Researcher: The starting design is an 82-residue minibinder against the bacterial damage-inducible protein DinB.

Target sequence: MTITELFTNLLESEAAVSRRVLERVPEGRQDWKPHERSMPMGYLATLVATMPGWIAMMIRQDSLDLNPPGGGGYKPPATNTNRELLAAADAAAAQARDALRSTSDKHLETKWQLLVGGRVVDENPRQVAIASTFTHLGHHRGQLTVYLRLNGAMVPSVYGPSADDRTFG

Starting binder: GLEEFARQFRAFSFEGLMGLVEFMQFVEENGLDKDSLSEENKKKVEAKISSLPPSVQDMLRSFLAEEGTLKALFDFVEEILQ

How does it sit?

Modeller: The structures and outcomes here are all computed predictions, with nothing measured in a lab. Binder helix 2 lays F14, L17, M18 and V21 across a hydrophobic patch that includes the target's W54, L66, W112 and V121, while its E15 hydrogen-bonds to target H140. Binder S50, P53 and Q57 meet the target's stretch from K33 to Y43, and L81 rests on target V116 and R119.

Researcher: In binder helix 4, Q57 lies against target R37. What does Q57→K do?

Modeller: Predicted binding is far weaker, and the variant has no reliable placement on the target. Lysine brings a positive charge close to R37, so repulsion is a plausible cause.

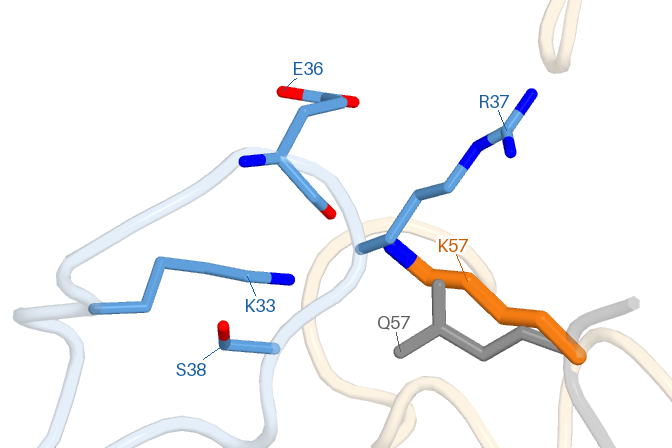
Q57→K overlaid on the earlier pose, with the old side chain gray, the new one orange, and target K33, E36, R37 and S38 blue. These views use one predicted model apiece and draw its polar contacts as dashes; a bond that most other predictions lack is treated as absent in the text.

Researcher: What about F14→M, Q25→H and I80→Q together? F14 touches target W54, M58, L64, L66, W112 and L114, Q25 hydrogen-bonds to target N67, and I80 has no lasting contact.

Modeller: This variant ranks higher and becomes the current lead. M14 keeps W54, W112 and L114, H25 both bonds to and leans on N67, and Q80 stays off the target. Binder E15 now also presses against target H140, while V21 loses target V116. Flexible methionine may fit the patch more comfortably, or the histidine ring may help, but no change can be credited alone.

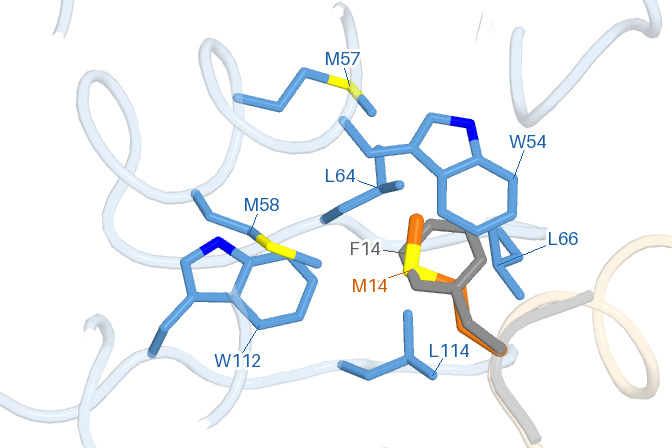
F14→M among target W54, M58, L64, L66, W112 and L114.

Researcher: Binder K44, in helix 3, makes no regular contact with the target. How does K44→A fare?

Modeller: It ranks about the same, so the current lead keeps lysine. Alanine makes no contact either, which probably explains the indifference.

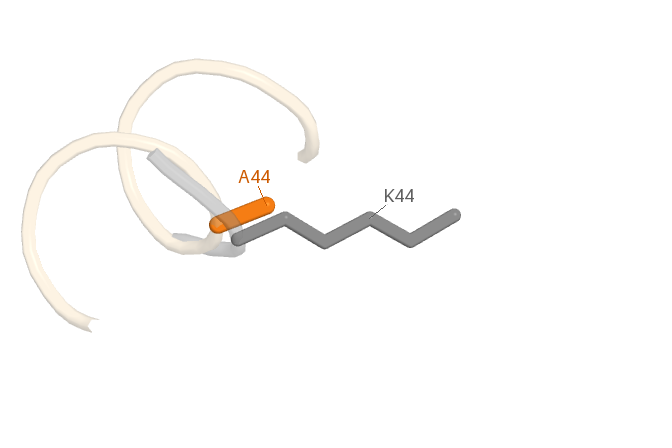
K44→A, with no target residue near enough to draw.

Researcher: Take E15→Q, V21→E and Q57→I. In the current lead, E15 bonds to target H140, V21 touches target L66 and N67, and Q57 hydrogen-bonds to the backbone of target S38.

Modeller: That is expected to be a far weaker binder, with no dependable bound structure. Each change is suspect: glutamine removes the charge beside H140, glutamate puts one against hydrophobic L66, and isoleucine's side chain cannot hydrogen-bond.

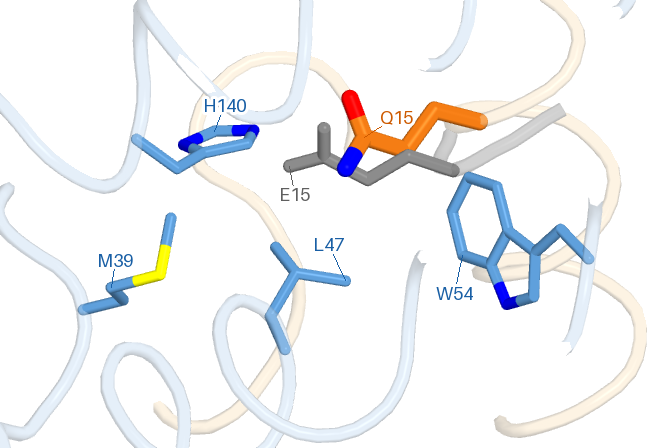
E15→Q overlaid on the earlier pose, near target M39, L47, W54 and H140.

Researcher: And S13→A? This binder loop serine only grazes target H136.

Modeller: The variant ranks lower. Alanine has no lasting target contact, though losing so faint a touch hardly explains the drop. Serine's hydroxyl might help shape the loop leading into helix 2.

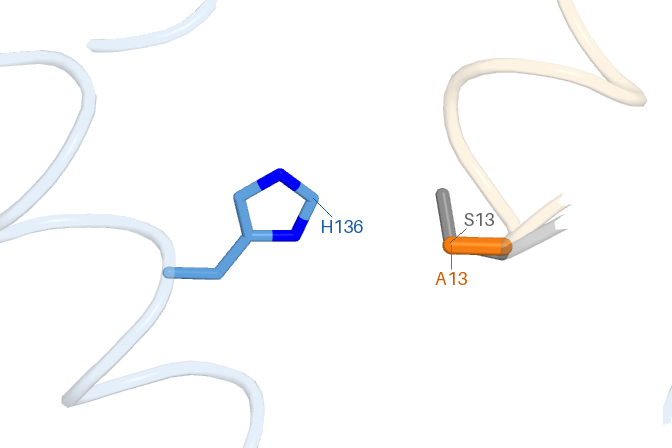
S13→A beside target H136.

Researcher: S51, in binder helix 3, brushes target P40 and Y43. What happens with S51→P?

Modeller: Predicted binding is weaker. Proline settles against P40 and binder S50 gains a hydrogen bond to target K33, but Q57 loses its bond to the target's S38 backbone. Proline's rigid ring may distort the helix and shift the segment that follows.

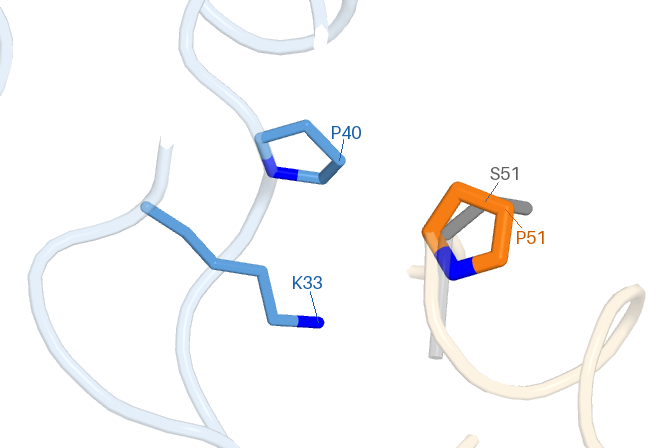
S51→P with target K33 and P40.

Researcher: Suppose L17→A, H25→F and L81→V come together. L17 touches target V121, H25 bonds to target N67, and L81, in helix 5, lies on target V116 and R119, with a backbone hydrogen bond to the latter.

Modeller: The combination ranks far lower, and its position on the target is uncertain. Both leucines give way to smaller side chains, and phenylalanine cannot replace histidine's hydrogen bond, so several losses may add up.

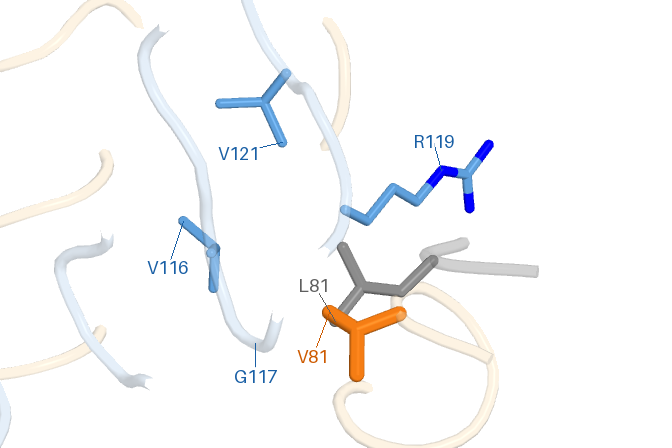
L81→V near target V116, G117, R119 and V121.

Researcher: How about M18→W, S51→M and L81→D? M18 nestles against target W54, L66 and Y74, S51 skims P40 and Y43, and L81 meets V116 and R119.

Modeller: Predicted binding is much weaker, with no trustworthy arrangement to read contacts from. Tryptophan may be too bulky for methionine's space, and aspartate is a poor partner for V116, but their effects cannot be separated from that of S51→M.

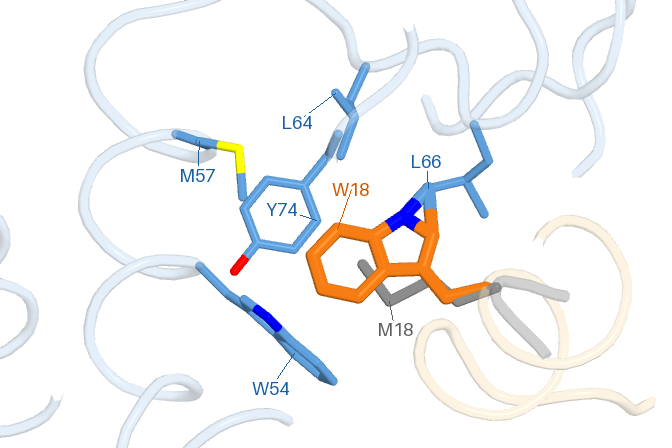
M18→W among target W54, M57, L64, L66 and Y74.

Researcher: What does L81→W do alone, at that same contact with target V116 and R119?

Modeller: It ranks far lower. Tryptophan still touches both, but the backbone hydrogen bond to R119 is gone, while binder Q57 gains one to the backbone of target R37. The large ring probably keeps the end of helix 5 from sitting as it does with leucine.

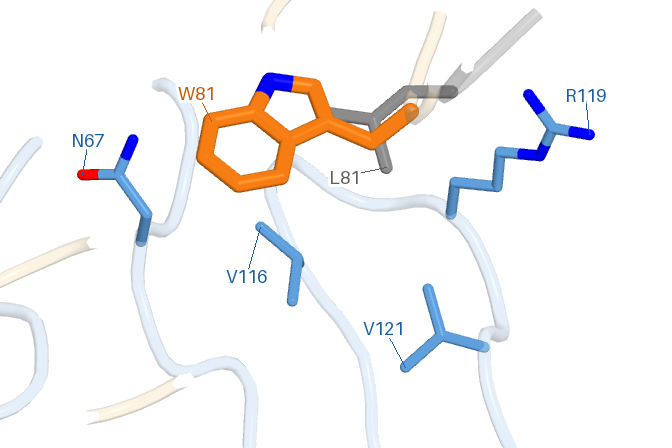
L81→W with target N67, V116, R119 and V121.

Researcher: Consider S13→V, E22→N and L81→F. S13 grazes target H136, E22 in helix 2 hydrogen-bonds to target Y43 and touches P76, and L81 lies on V116 and R119.

Modeller: This variant is expected to be a much weaker binder, and no convincing complex emerges. Shorter asparagine may fail to reach Y43, and phenylalanine may crowd the site at 81, though neither is tested alone.

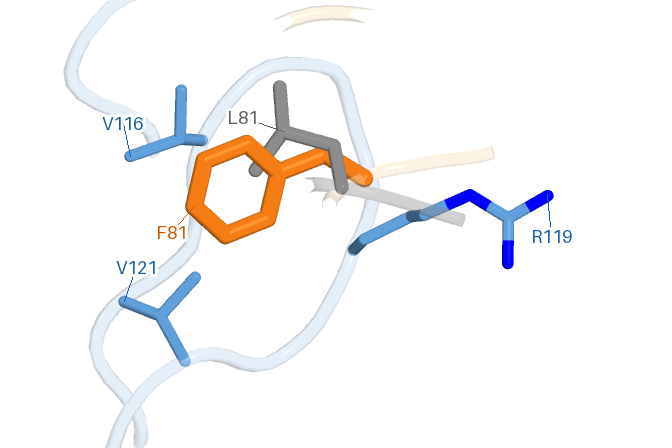
L81→F beside target V116, R119 and V121.

Researcher: What of E15→D, L81→V and Q82→Y? E15 bonds to and rests on target H140, L81 holds V116 and R119, and the binder's terminal Q82 just reaches R119.

Modeller: The variant ranks lower. D15 keeps the H140 bond and touches target L47, Y82 makes a backbone-to-backbone hydrogen bond with target V120, and binder F9 meets target V121. V81 still touches R119 but loses its bond there and its contact with V116. Those losses may outweigh the gains, although the other changes could also cost something.

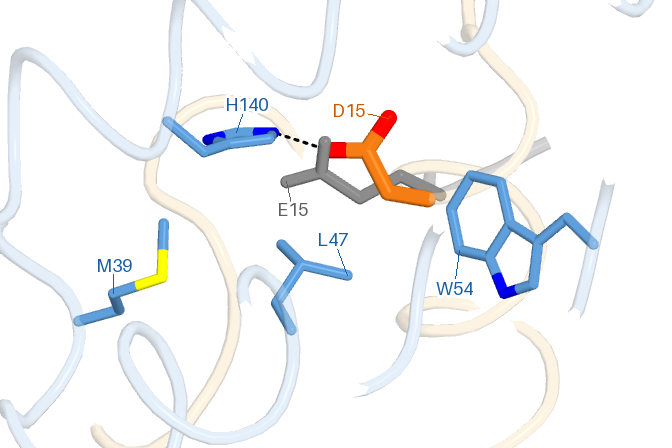
E15→D among target M39, L47, W54 and H140.

Researcher: And S13→G, M14→F and H25→N? S13 sits lightly by target H136, M14 touches W54, W112 and L114, and H25 bonds to N67.

Modeller: Predicted binding is far weaker. G13 has no lasting contact, N25 only brushes N67, and binder E15 no longer presses on target H140. F14 adds target L64 and L66, so wider contact at one position does not guarantee a better design. A looser loop or the lost N67 bond could matter as much as the restored ring.

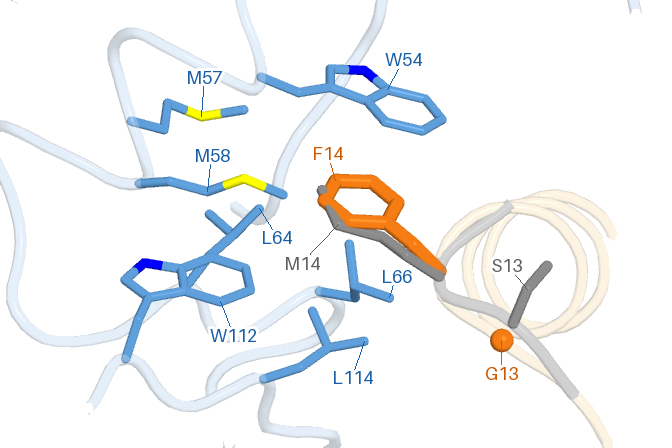
M14→F and S13→G, with target W54, L64, L66, W112 and L114.

Researcher: Binder M18 sits against target W54, L66 and Y74. What is the effect of M18→E?

Modeller: It ranks far lower and cannot be placed with confidence. Burying a carboxylate among aromatic and aliphatic side chains means stripping away its water, which is the likely penalty.

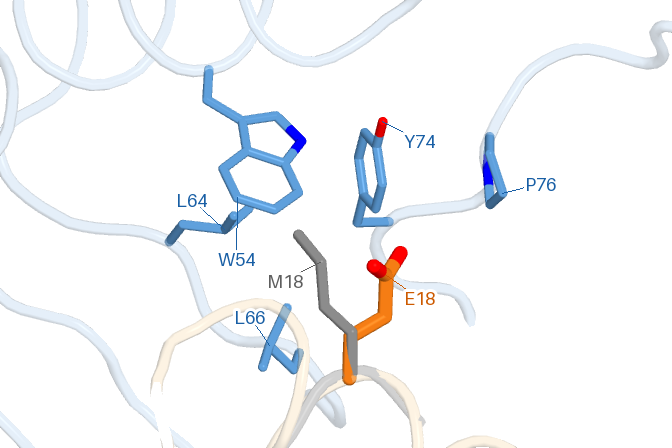
M18→E among target W54, L64, L66, Y74 and P76.

Researcher: How do M18→L, S50→L and L81→V fare? M18 occupies that same patch, the backbone of S50 in helix 3 bonds to target K33, and L81 meets target V116 and R119.

Modeller: The result is expected to be a far weaker binder. The changed positions keep their contacts, with L50 adding target E36 and V81 adding V121, so these do not explain it. Elsewhere, binder M14 loses target W112, Q57 loses its S38 bond, and like charges approach: binder E46 near target E36, and binder R61 near target R37. An unfavorable shift of the whole binder may be responsible.

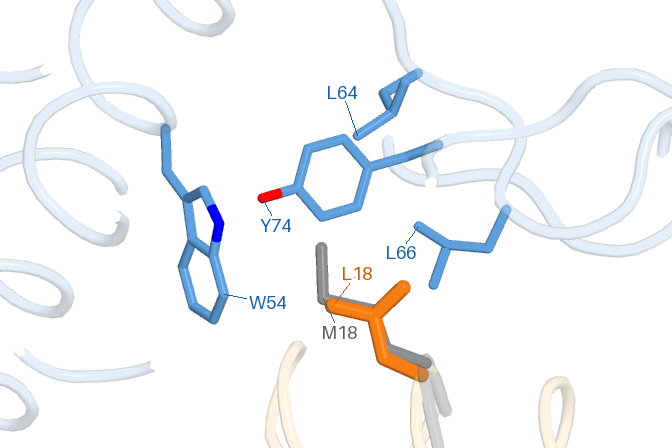
M18→L with target W54, L64, L66 and Y74.

Researcher: Binder Q82 makes only glancing contact with target R119. What about Q82→D?

Modeller: Predicted binding is essentially unchanged, and glutamine stays. Aspartate forms a salt bridge with R119, but at a chain end, probably mobile and exposed to water, that pairing may be worth little.

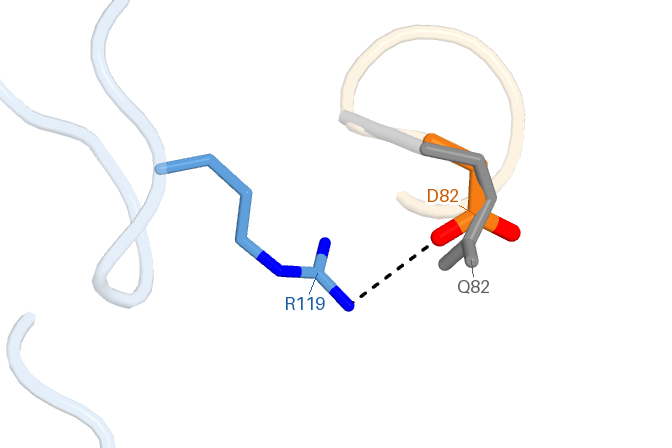
Q82→D beside target R119.

Researcher: In binder helix 2, L17 touches target V121. What does L17→Y do?

Modeller: It ranks higher, and tyrosine joins the current lead. Y17 keeps V121 and also reaches target V116. The longer aromatic side chain probably covers more of the hydrophobic surface these strand residues offer.

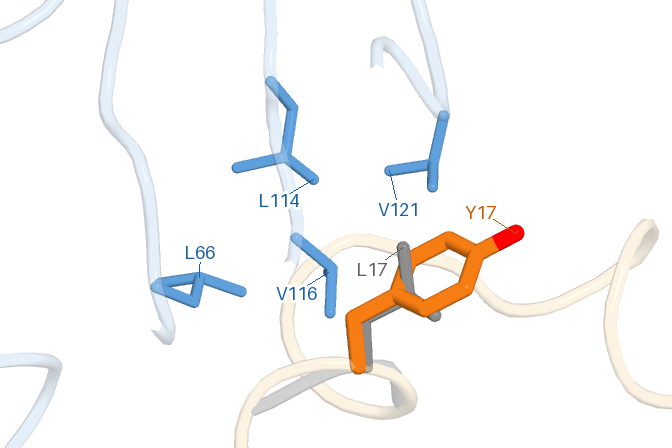
L17→Y among target L66, L114, V116 and V121.

Researcher: With Y17 in place, what comes of K44→A, where the binder's lysine is still clear of the target?

Modeller: The variant ranks about level with the current lead and is not carried forward. A44 stays clear too. Binder H25 loses a contact with target G73, apparently at little cost.

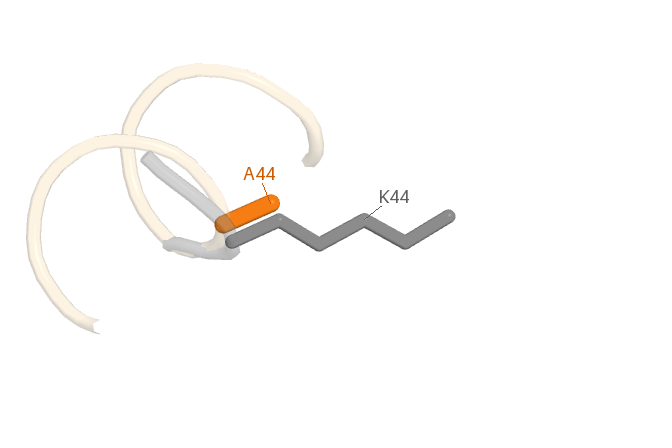
K44→A, with no target residue within drawing range.

Researcher: Which design is best overall?

Modeller: The one carrying F14→M, L17→Y, Q25→H and I80→Q, whose predicted binding is far stronger than the starting design's.

Its sequence: GLEEFARQFRAFSMEGYMGLVEFMHFVEENGLDKDSLSEENKKKVEAKISSLPPSVQDMLRSFLAEEGTLKALFDFVEEQLQ

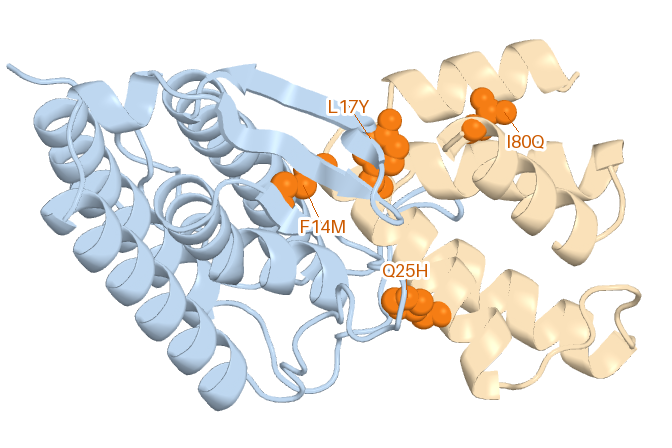
The whole final complex, with the target pale blue, the binder pale orange and side chains that differ from the start as orange spheres.

Researcher: What does this target want from a binder?

Modeller: The predictions favor a largely hydrophobic face on helix 2: M14 against target W54, W112 and L114, M18 against W54, L66 and Y74, V21 against L66, and aromatic Y17 across V116 and V121. Tyrosine at 17 is the only gain traced to a single change.

Around that face, they favor hydrogen-bonding side chains, with binder E15, E22, H25 and Q57 paired with target H140, Y43, N67 and the S38 backbone, respectively. Binder S50 and P53 add contacts with target K33 and Y43, and serine is preferred at 13. At 81, leucine suits target V116 and R119, and every variant replacing it ranks lower, though only tryptophan is tested alone.

They disfavor a negative charge at binder position 18, lysine at 57 beside target R37, proline at 51 and a bulky ring at 81. Trimming K44 or adding a salt bridge at the binder's tail brings no predicted gain.